Side-chain replacements in a minibinder against a PTS EIIA type-2 domain

The target was a PTS EIIA type-2 domain-containing protein, or possibly one domain of it: MKDEFIEKIEVSVTSQREAYHWLASSLYPGEEEKISILMEAFLMREQNGNIQIEEGIILPHIEHELITESKIIILYPQKTIIQWNEAIEQVDLILFVLLSPNETTEKKKKIANFMRCLADERFIQTLKKIRRDKR

The starting design was a 65-residue minibinder: GKRPIDVVVERELKGKNLFFHFPMEVDLDAPESVEWQIEKNVEKAKVIVSAALRRPSVRIEENQQ

Predicted complex (target, then binder):
Amino acid sequence: MKDEFIEKIEVSVTSQREAYHWLASSLYPGEEEKISILMEAFLMREQNGNIQIEEGIILPHIEHELITESKIIILYPQKTIIQWNEAIEQVDLILFVLLSPNETTEKKKKIANFMRCLADERFIQTLKKIRRDKR
Amino acid sequence: GKRPIDVVVERELKGKNLFFHFPMEVDLDAPESVEWQIEKNVEKAKVIVSAALRRPSVRIEENQQ
Repeated sequence: MKDEFIEKIEVSVTSQREAYHWLASSLYPGEEEKISILMEAFLMREQNGNIQIEEGIILPHIEHELITESKIIILYPQKTIIQWNEAIEQVDLILFVLLSPNETTEKKKKIANFMRCLADERFIQTLKKIRRDKR
Repeated sequence: GKRPIDVVVERELKGKNLFFHFPMEVDLDAPESVEWQIEKNVEKAKVIVSAALRRPSVRIEENQQ
């Protein structure tokens, strides 16, 4: 990817809590209170509505003061996550969207353009076929 | 065959109505009904808007030839 706000990574996480913990820990290593706050923010988002955009693909997203730089993290679990929550039986691809409340208009626009691409089934298929190699 | 549809999500921001159009498709050859596919497309569009925006309102337009 040429966009600096998009990161792709393959991670060995096996559950909702492990995925959210990994994400929060990547932002605040060793800071248990901030990690807990961010994990709760993701869990609260799921209580307020659906995050699944296609079979096996979820779009967890938050806007939070602890997010100092907006970014998209495309996480590929090494193995399919089974029973993410009561409604989501399998997860093969996690599209994290992290928004800073103080983000620039330019970056918000770039993120919105990426979001529009998610409606295109062809774009989704390219995300599924991306090799695990980092670029 | 696949048929194009236009899913429109409306959002109010600071007293202005913004309309977000998502060109999507339904697959007439799929085992799922067209109605079910439209519901899933609408649900997907709402999730996408919530990731970038705040309070979506949804309407459906079907583009057919």

The site on the target combined a helical stretch carrying K108, A112, M115, R116, L118 and A119, strand residues including H61, I62 and L99, and a loop running from N50 to E54. The binder laid its first helix across this surface through K44, V47, I48, S50, A51 and A52, with F22 and M24 reaching in from a strand.

All structures and binding effects here were computed rather than measured, and they may be mistaken. Each step applied one or two replacements to the baseline, meaning the best design up to that point.

Step 1. Following S50V, the target was predicted to be bound less well than by the baseline. Binder S50, on the first helix, had hydrogen-bonded to target R45 and H61, whereas the valine could not be placed with confidence. A branched, wholly nonpolar side chain probably suited this polar spot poorly, and serine stayed.

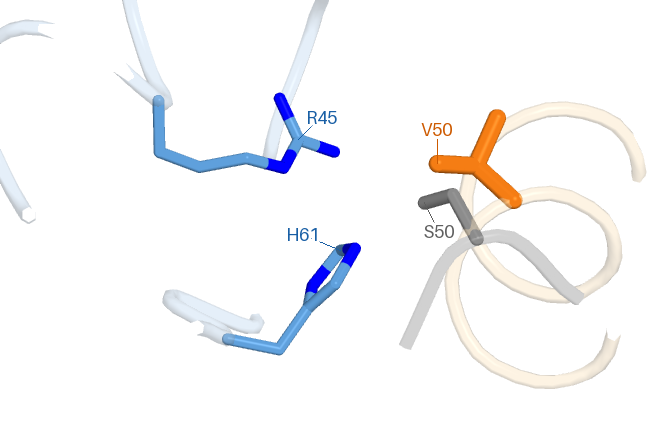
S50V is shown with the old side chain in gray, the new one in orange, and target R45 and H61 in blue. These views use one predicted model apiece and draw its polar contacts as dashes; some don't hold up in repeat predictions, and the text doesn't count them.

Step 2. The modelled interaction of the A52L/R59V variant gained a great deal of strength over the baseline. Alanine had touched only target M115, while leucine reached A112 as well. Nearby, binder A51 traded target L59 for M115, binder R54 settled against target L99, and binder E43 lost its hydrogen bond to target N50. Position 59, on the binder's second helix, made no lasting contact in either form, so fuller hydrophobic packing by leucine was the likelier cause, although it was never tested alone. Both replacements were kept.

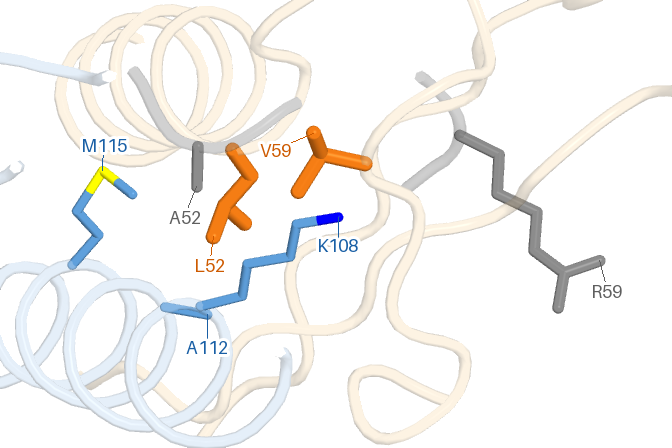
A52L/R59V is shown with target K108, A112 and M115.

Step 3. The P23L/R54Y variant was compared with the baseline, and its predicted binding was judged equivalent. Binder position 23, on the second strand, only grazed target A119 either way. Tyrosine at 54, on the first helix, kept the arginine's contact with target L99 but gave up its salt bridge to target E103, which suggested that the bridge was dispensable. The baseline stood.

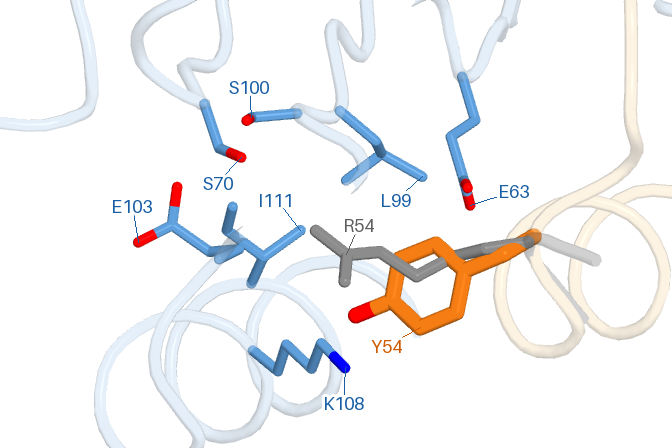
R54Y is shown among target residues including E63, L99, E103 and K108.

Step 4. R54L/S57D went down as a predicted improvement on the baseline. Leucine at 54 also gave up the salt bridge, but it lay against target H61 and I62 in addition to L99, plausibly a better fit to those strands. On the second helix, serine had made no steady contact, and aspartate now paired with target K108. This step alone could not divide the credit, and both replacements were carried forward.

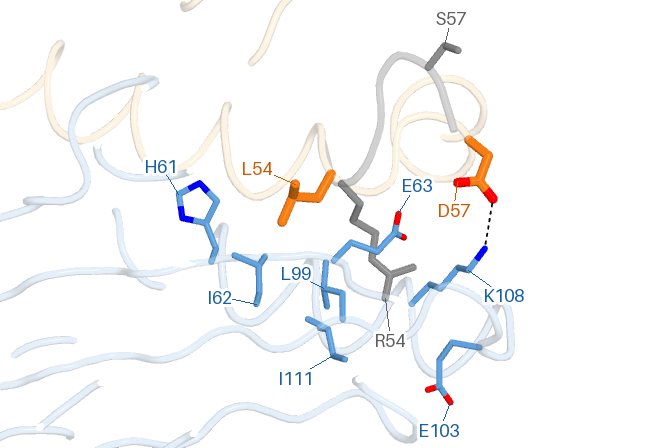
R54L/S57D is shown with target residues including H61, I62, L99 and K108.

Step 5. I48R/V58D seemed to hurt computed binding badly. Binder I48 had rested on target M115, L118 and A119. Arginine kept only L118, adding a hydrogen bond to its backbone, while aspartate at 58 turned a packing contact with target K108 into a salt bridge. The binder shifted, its M24 and K44 both left target A119, and K44 lost its hydrogen bond to the L118 backbone. Putting a long, charged side chain on a hydrophobic patch was a likely cause, though the aspartate may have contributed. Neither was kept.

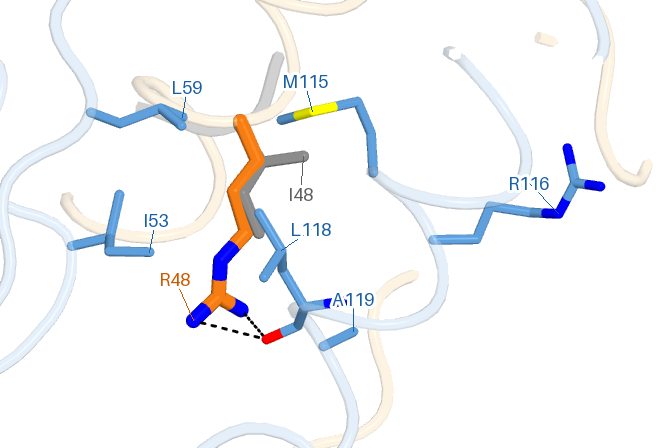
I48R is shown with target residues including M115, L118 and A119.

Step 6. With R55L adopted, the target was expected to be held more tightly. The arginine, in a binder loop, had made a salt bridge to target E63 and hydrogen bonds to target S70 and the S100 backbone, but it also sat close to the positive charge of target K108. Leucine simply packed against target L99, K108 and A112, and the backbone of binder A51 gained a hydrogen bond to target H61. Relief from charge repulsion, and from the cost of stripping water off arginine, may have outweighed the lost polar bonds. This became the baseline.

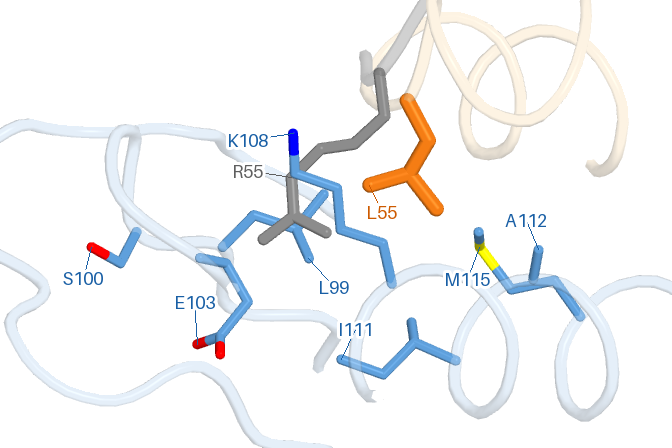
R55L is shown with target residues including L99, K108 and A112.

Step 7. Following S50G/L55Y, predicted binding fell below the baseline. Glycine lost the serine's hydrogen bonds to target R45 and H61, and the bond from the binder's A51 backbone to H61 went too. Tyrosine hydrogen-bonded to target S70 and added target E103 and I111 to its contacts, but left A112. Either the flexibility of glycine in a helix or the bulk of the ring could have been responsible, and the pair was dropped.

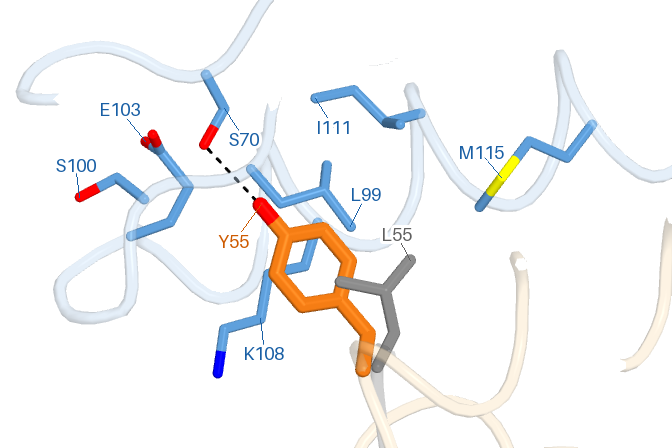
L55Y is shown with target residues including S70, L99, E103, K108 and I111.

Step 8. The modelled interaction of the K44F/L55W variant lost strength against the baseline. On the first helix, binder K44 had formed salt bridges with target E54 and E121 and a hydrogen bond to the target's L118 backbone. Phenylalanine lay along target Q52, I53 and E54 but could make none of those bonds. Tryptophan, like tyrosine, touched more of the target while missing A112. Binder I48 also lost target M115, and the A51 backbone bond disappeared, although binder E43 regained target N50. Either replacement could have done the harm, and neither was retained.

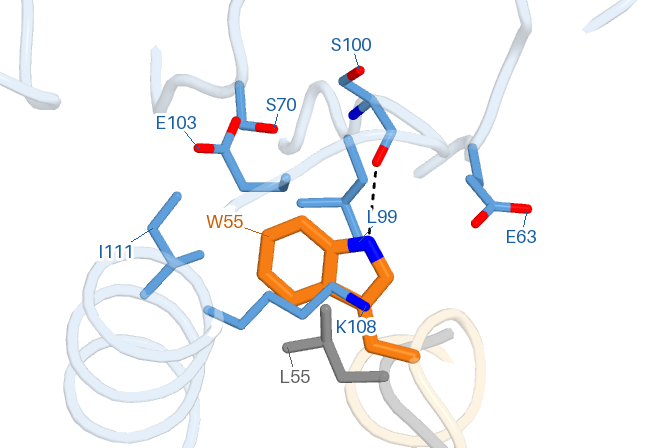
L55W is shown with target residues including S70, L99, S100, E103 and K108.

Step 9. Set against the baseline, W36V/E39R was judged equivalent in predicted binding. Both positions lay on the binder's first helix, without lasting target contact before or after. Binder E43 recovered its hydrogen bond to target N50 to no evident benefit, and the baseline was unchanged.

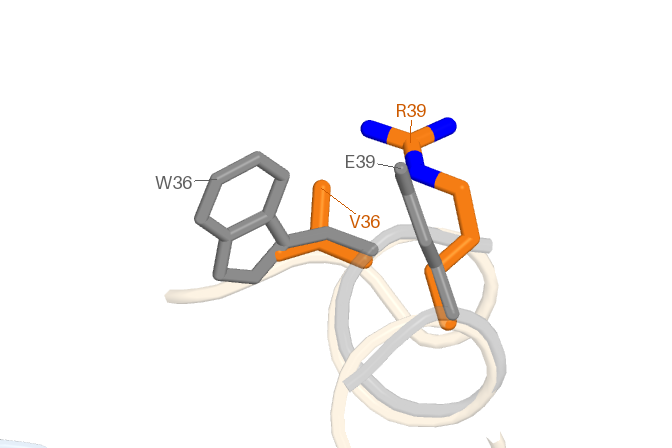
W36V/E39R is shown with no target residue near enough to draw.

Step 10. A51R/E62Q came out as a large predicted regression from the baseline. Binder A51 had sat against target H61 and M115. Arginine found hydrogen bonds to H61 and the backbone of target L59, but binder S50 lost both of its hydrogen bonds and binder V47 came away from L59. On the second helix, glutamine reduced a salt bridge with target R116 to a hydrogen bond. The disturbed neighbours pointed to crowding at position 51, though the lost charge pair may also have mattered. Both were discarded.

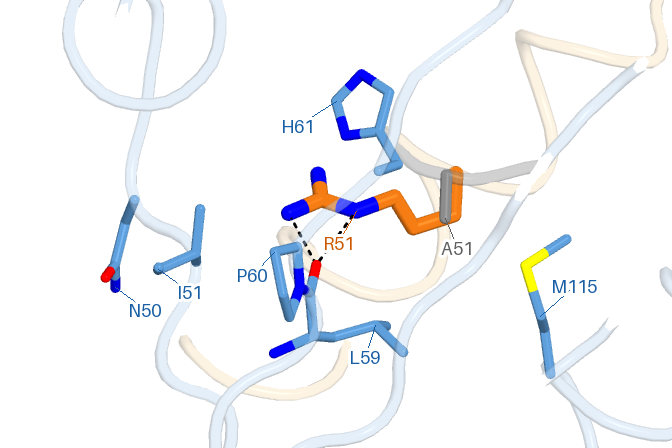
A51R is shown with target residues including L59, H61 and M115.

Step 11. V47I/S50N seemed not to matter for computed binding. Isoleucine stayed on the target loop, gaining Q52 and losing L59. Asparagine only brushed target R45 and H61, and binder A51 lost its backbone bond. The serine's hydrogen bonds therefore appeared not to be essential, perhaps because asparagine kept the spot polar or because isoleucine compensated. The baseline stayed.

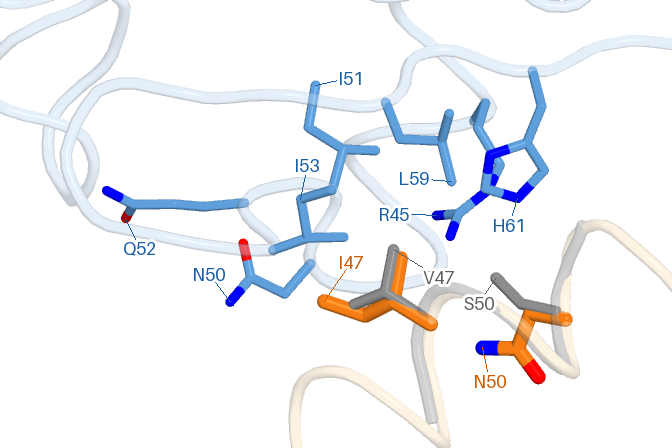
V47I/S50N is shown with target residues including R45, Q52, I53, L59 and H61.

Step 12. With H21R in place, the target was expected to be held about as tightly as before. The histidine, on the binder's second strand, had no steady partner, and arginine came only fleetingly near target R116. It was not adopted.

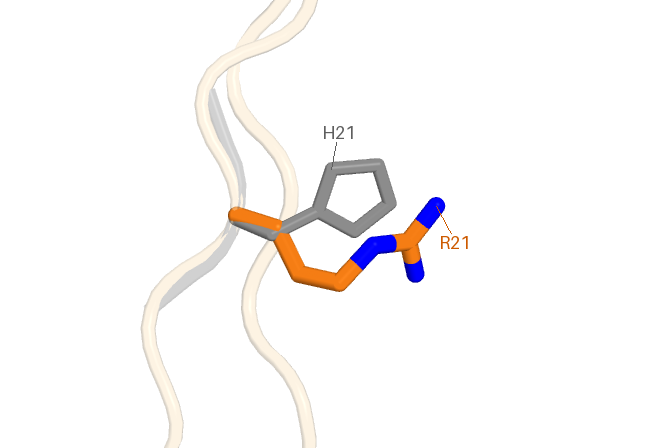
H21R is shown without target residues, none being close enough to draw.

Step 13. Following I48L, the target was predicted to be bound about as well as by the baseline. Leucine held on to target L118 and A119 while losing M115. The patch apparently accepted another aliphatic side chain of the same size, but isoleucine remained.

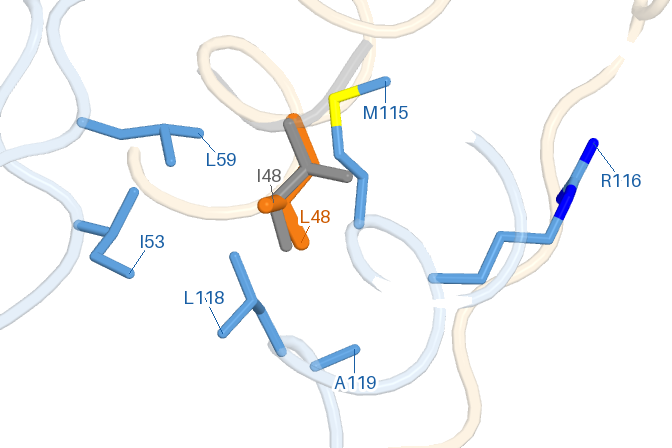
I48L is shown with target residues including M115, L118 and A119.

Step 14. The modelled interaction of the H21F variant kept roughly the strength of the baseline. Like arginine, phenylalanine merely skimmed target R116, suggesting that this binder position lay too far out to contribute. Histidine stayed.

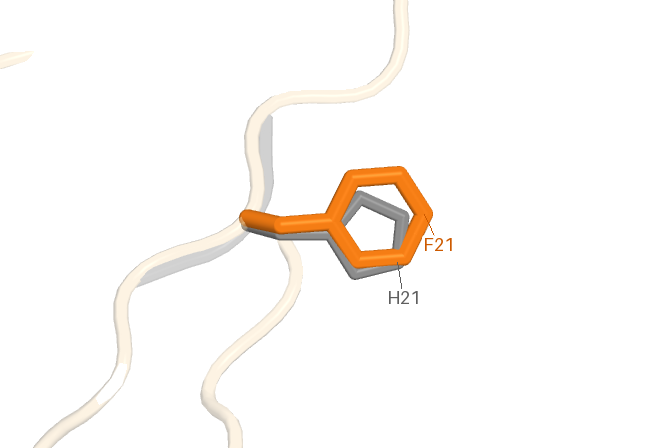
H21F is shown with no target residue in drawing range.

Step 15. When D57G was weighed against the baseline, its predicted binding was judged equivalent. Glycine removed the salt bridge to target K108 and put nothing in its place. That implied the bridge was worth little, and that R54L had probably supplied most of the gain in step 4. Aspartate was left in place.

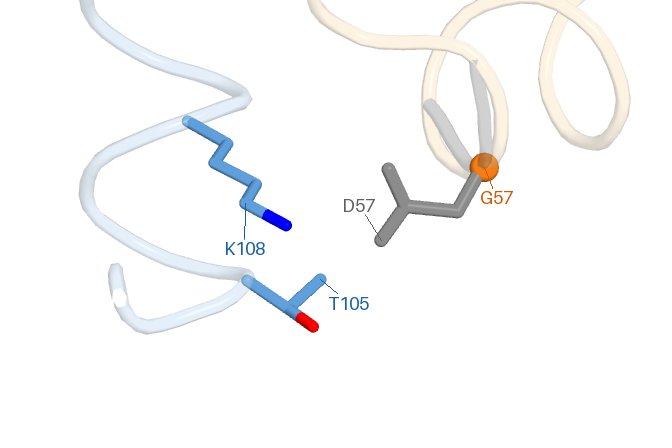
D57G is shown with target T105 and K108.

Step 16. F20E/V58L registered as a predicted regression from the baseline. On the binder's second strand, glutamate turned a glancing contact with target R116 into a salt bridge. Leucine at 58 touched target K108 and K109 just as valine had, but the salt bridges to those lysines from binder D57 and E61 vanished. The larger side chain may have nudged the second helix, or losing phenylalanine may have unsettled the strand. The contacts did not settle which, and the pair was rejected.

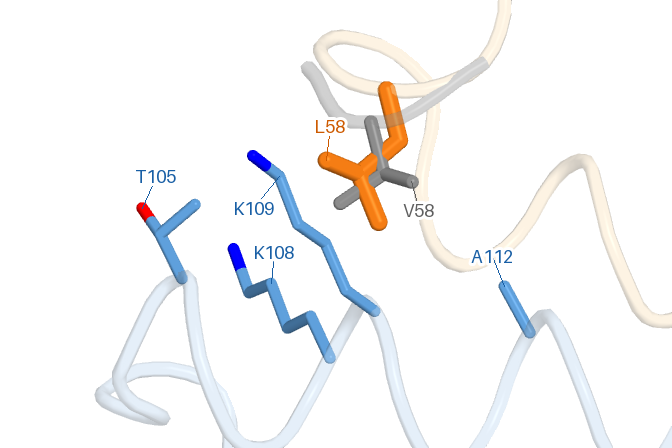
V58L is shown with target T105, K108, K109 and A112.

Step 17. D6E/N41L appeared to make little difference to computed binding. Neither binder position, on the first strand and first helix respectively, engaged the target in either form. The backbone bond from binder A51 to target H61 was lost without apparent cost, and the baseline stood.

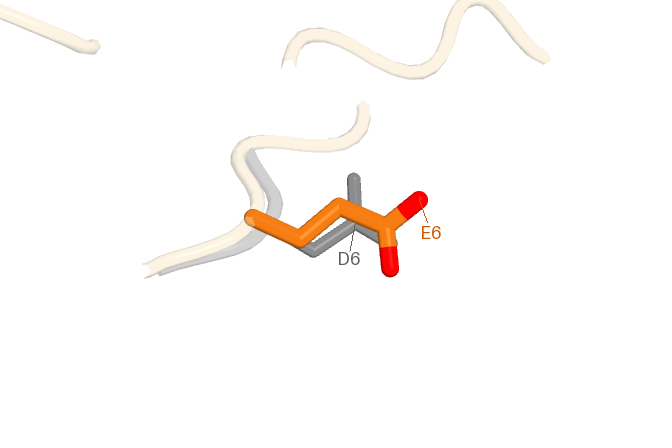
D6E is shown with no target residue close enough to include.

The best design of the series was the baseline set in step 6, carrying A52L/R54L/R55L/S57D/R59V. It was predicted to bind far better than the start, with a confidently modelled interface. Its sequence was: GKRPIDVVVERELKGKNLFFHFPMEVDLDAPESVEWQIEKNVEKAKVIVSALLLLPDVVIEENQQ

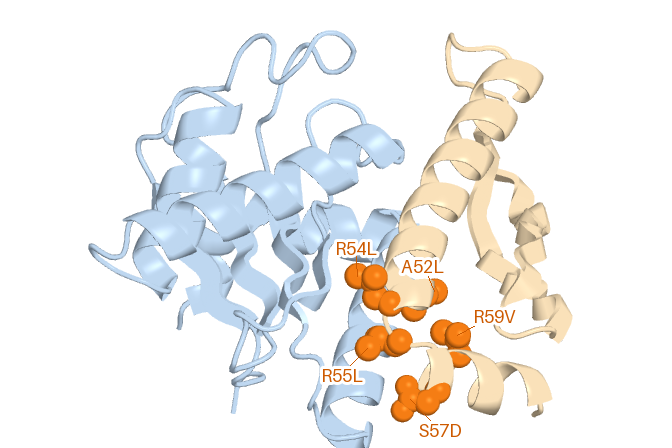
The whole final complex is shown with the target in pale blue, the binder in pale orange, and the side chains that differ from the start as orange spheres.

Overall, the predictions favored aliphatic side chains along the binder's first helix and the loop after it. Leucines at 52, 54 and 55 covered the target from H61, I62 and L99 across to A112 and M115, with the most direct evidence at 55. Isoleucine or leucine suited binder position 48, and valine or isoleucine suited 47. Around that core, the predictions favored keeping a small residue at 51, a polar one at 50 facing target R45 and H61, and lysine at 44 facing target E54 and E121. Acidic residues on the second helix met target K108, K109 and R116, although the one at 57 was expendable.

The clearest things to avoid in the binder were valine at 50 and arginine at 55. Paired replacements also argued, less directly, against arginine at 48 or 51, large aromatic rings at 55, and moving away from valine at 58. Extra salt bridges and hydrogen bonds were a poor guide to predicted binding, which tended to reward well-fitted nonpolar side chains.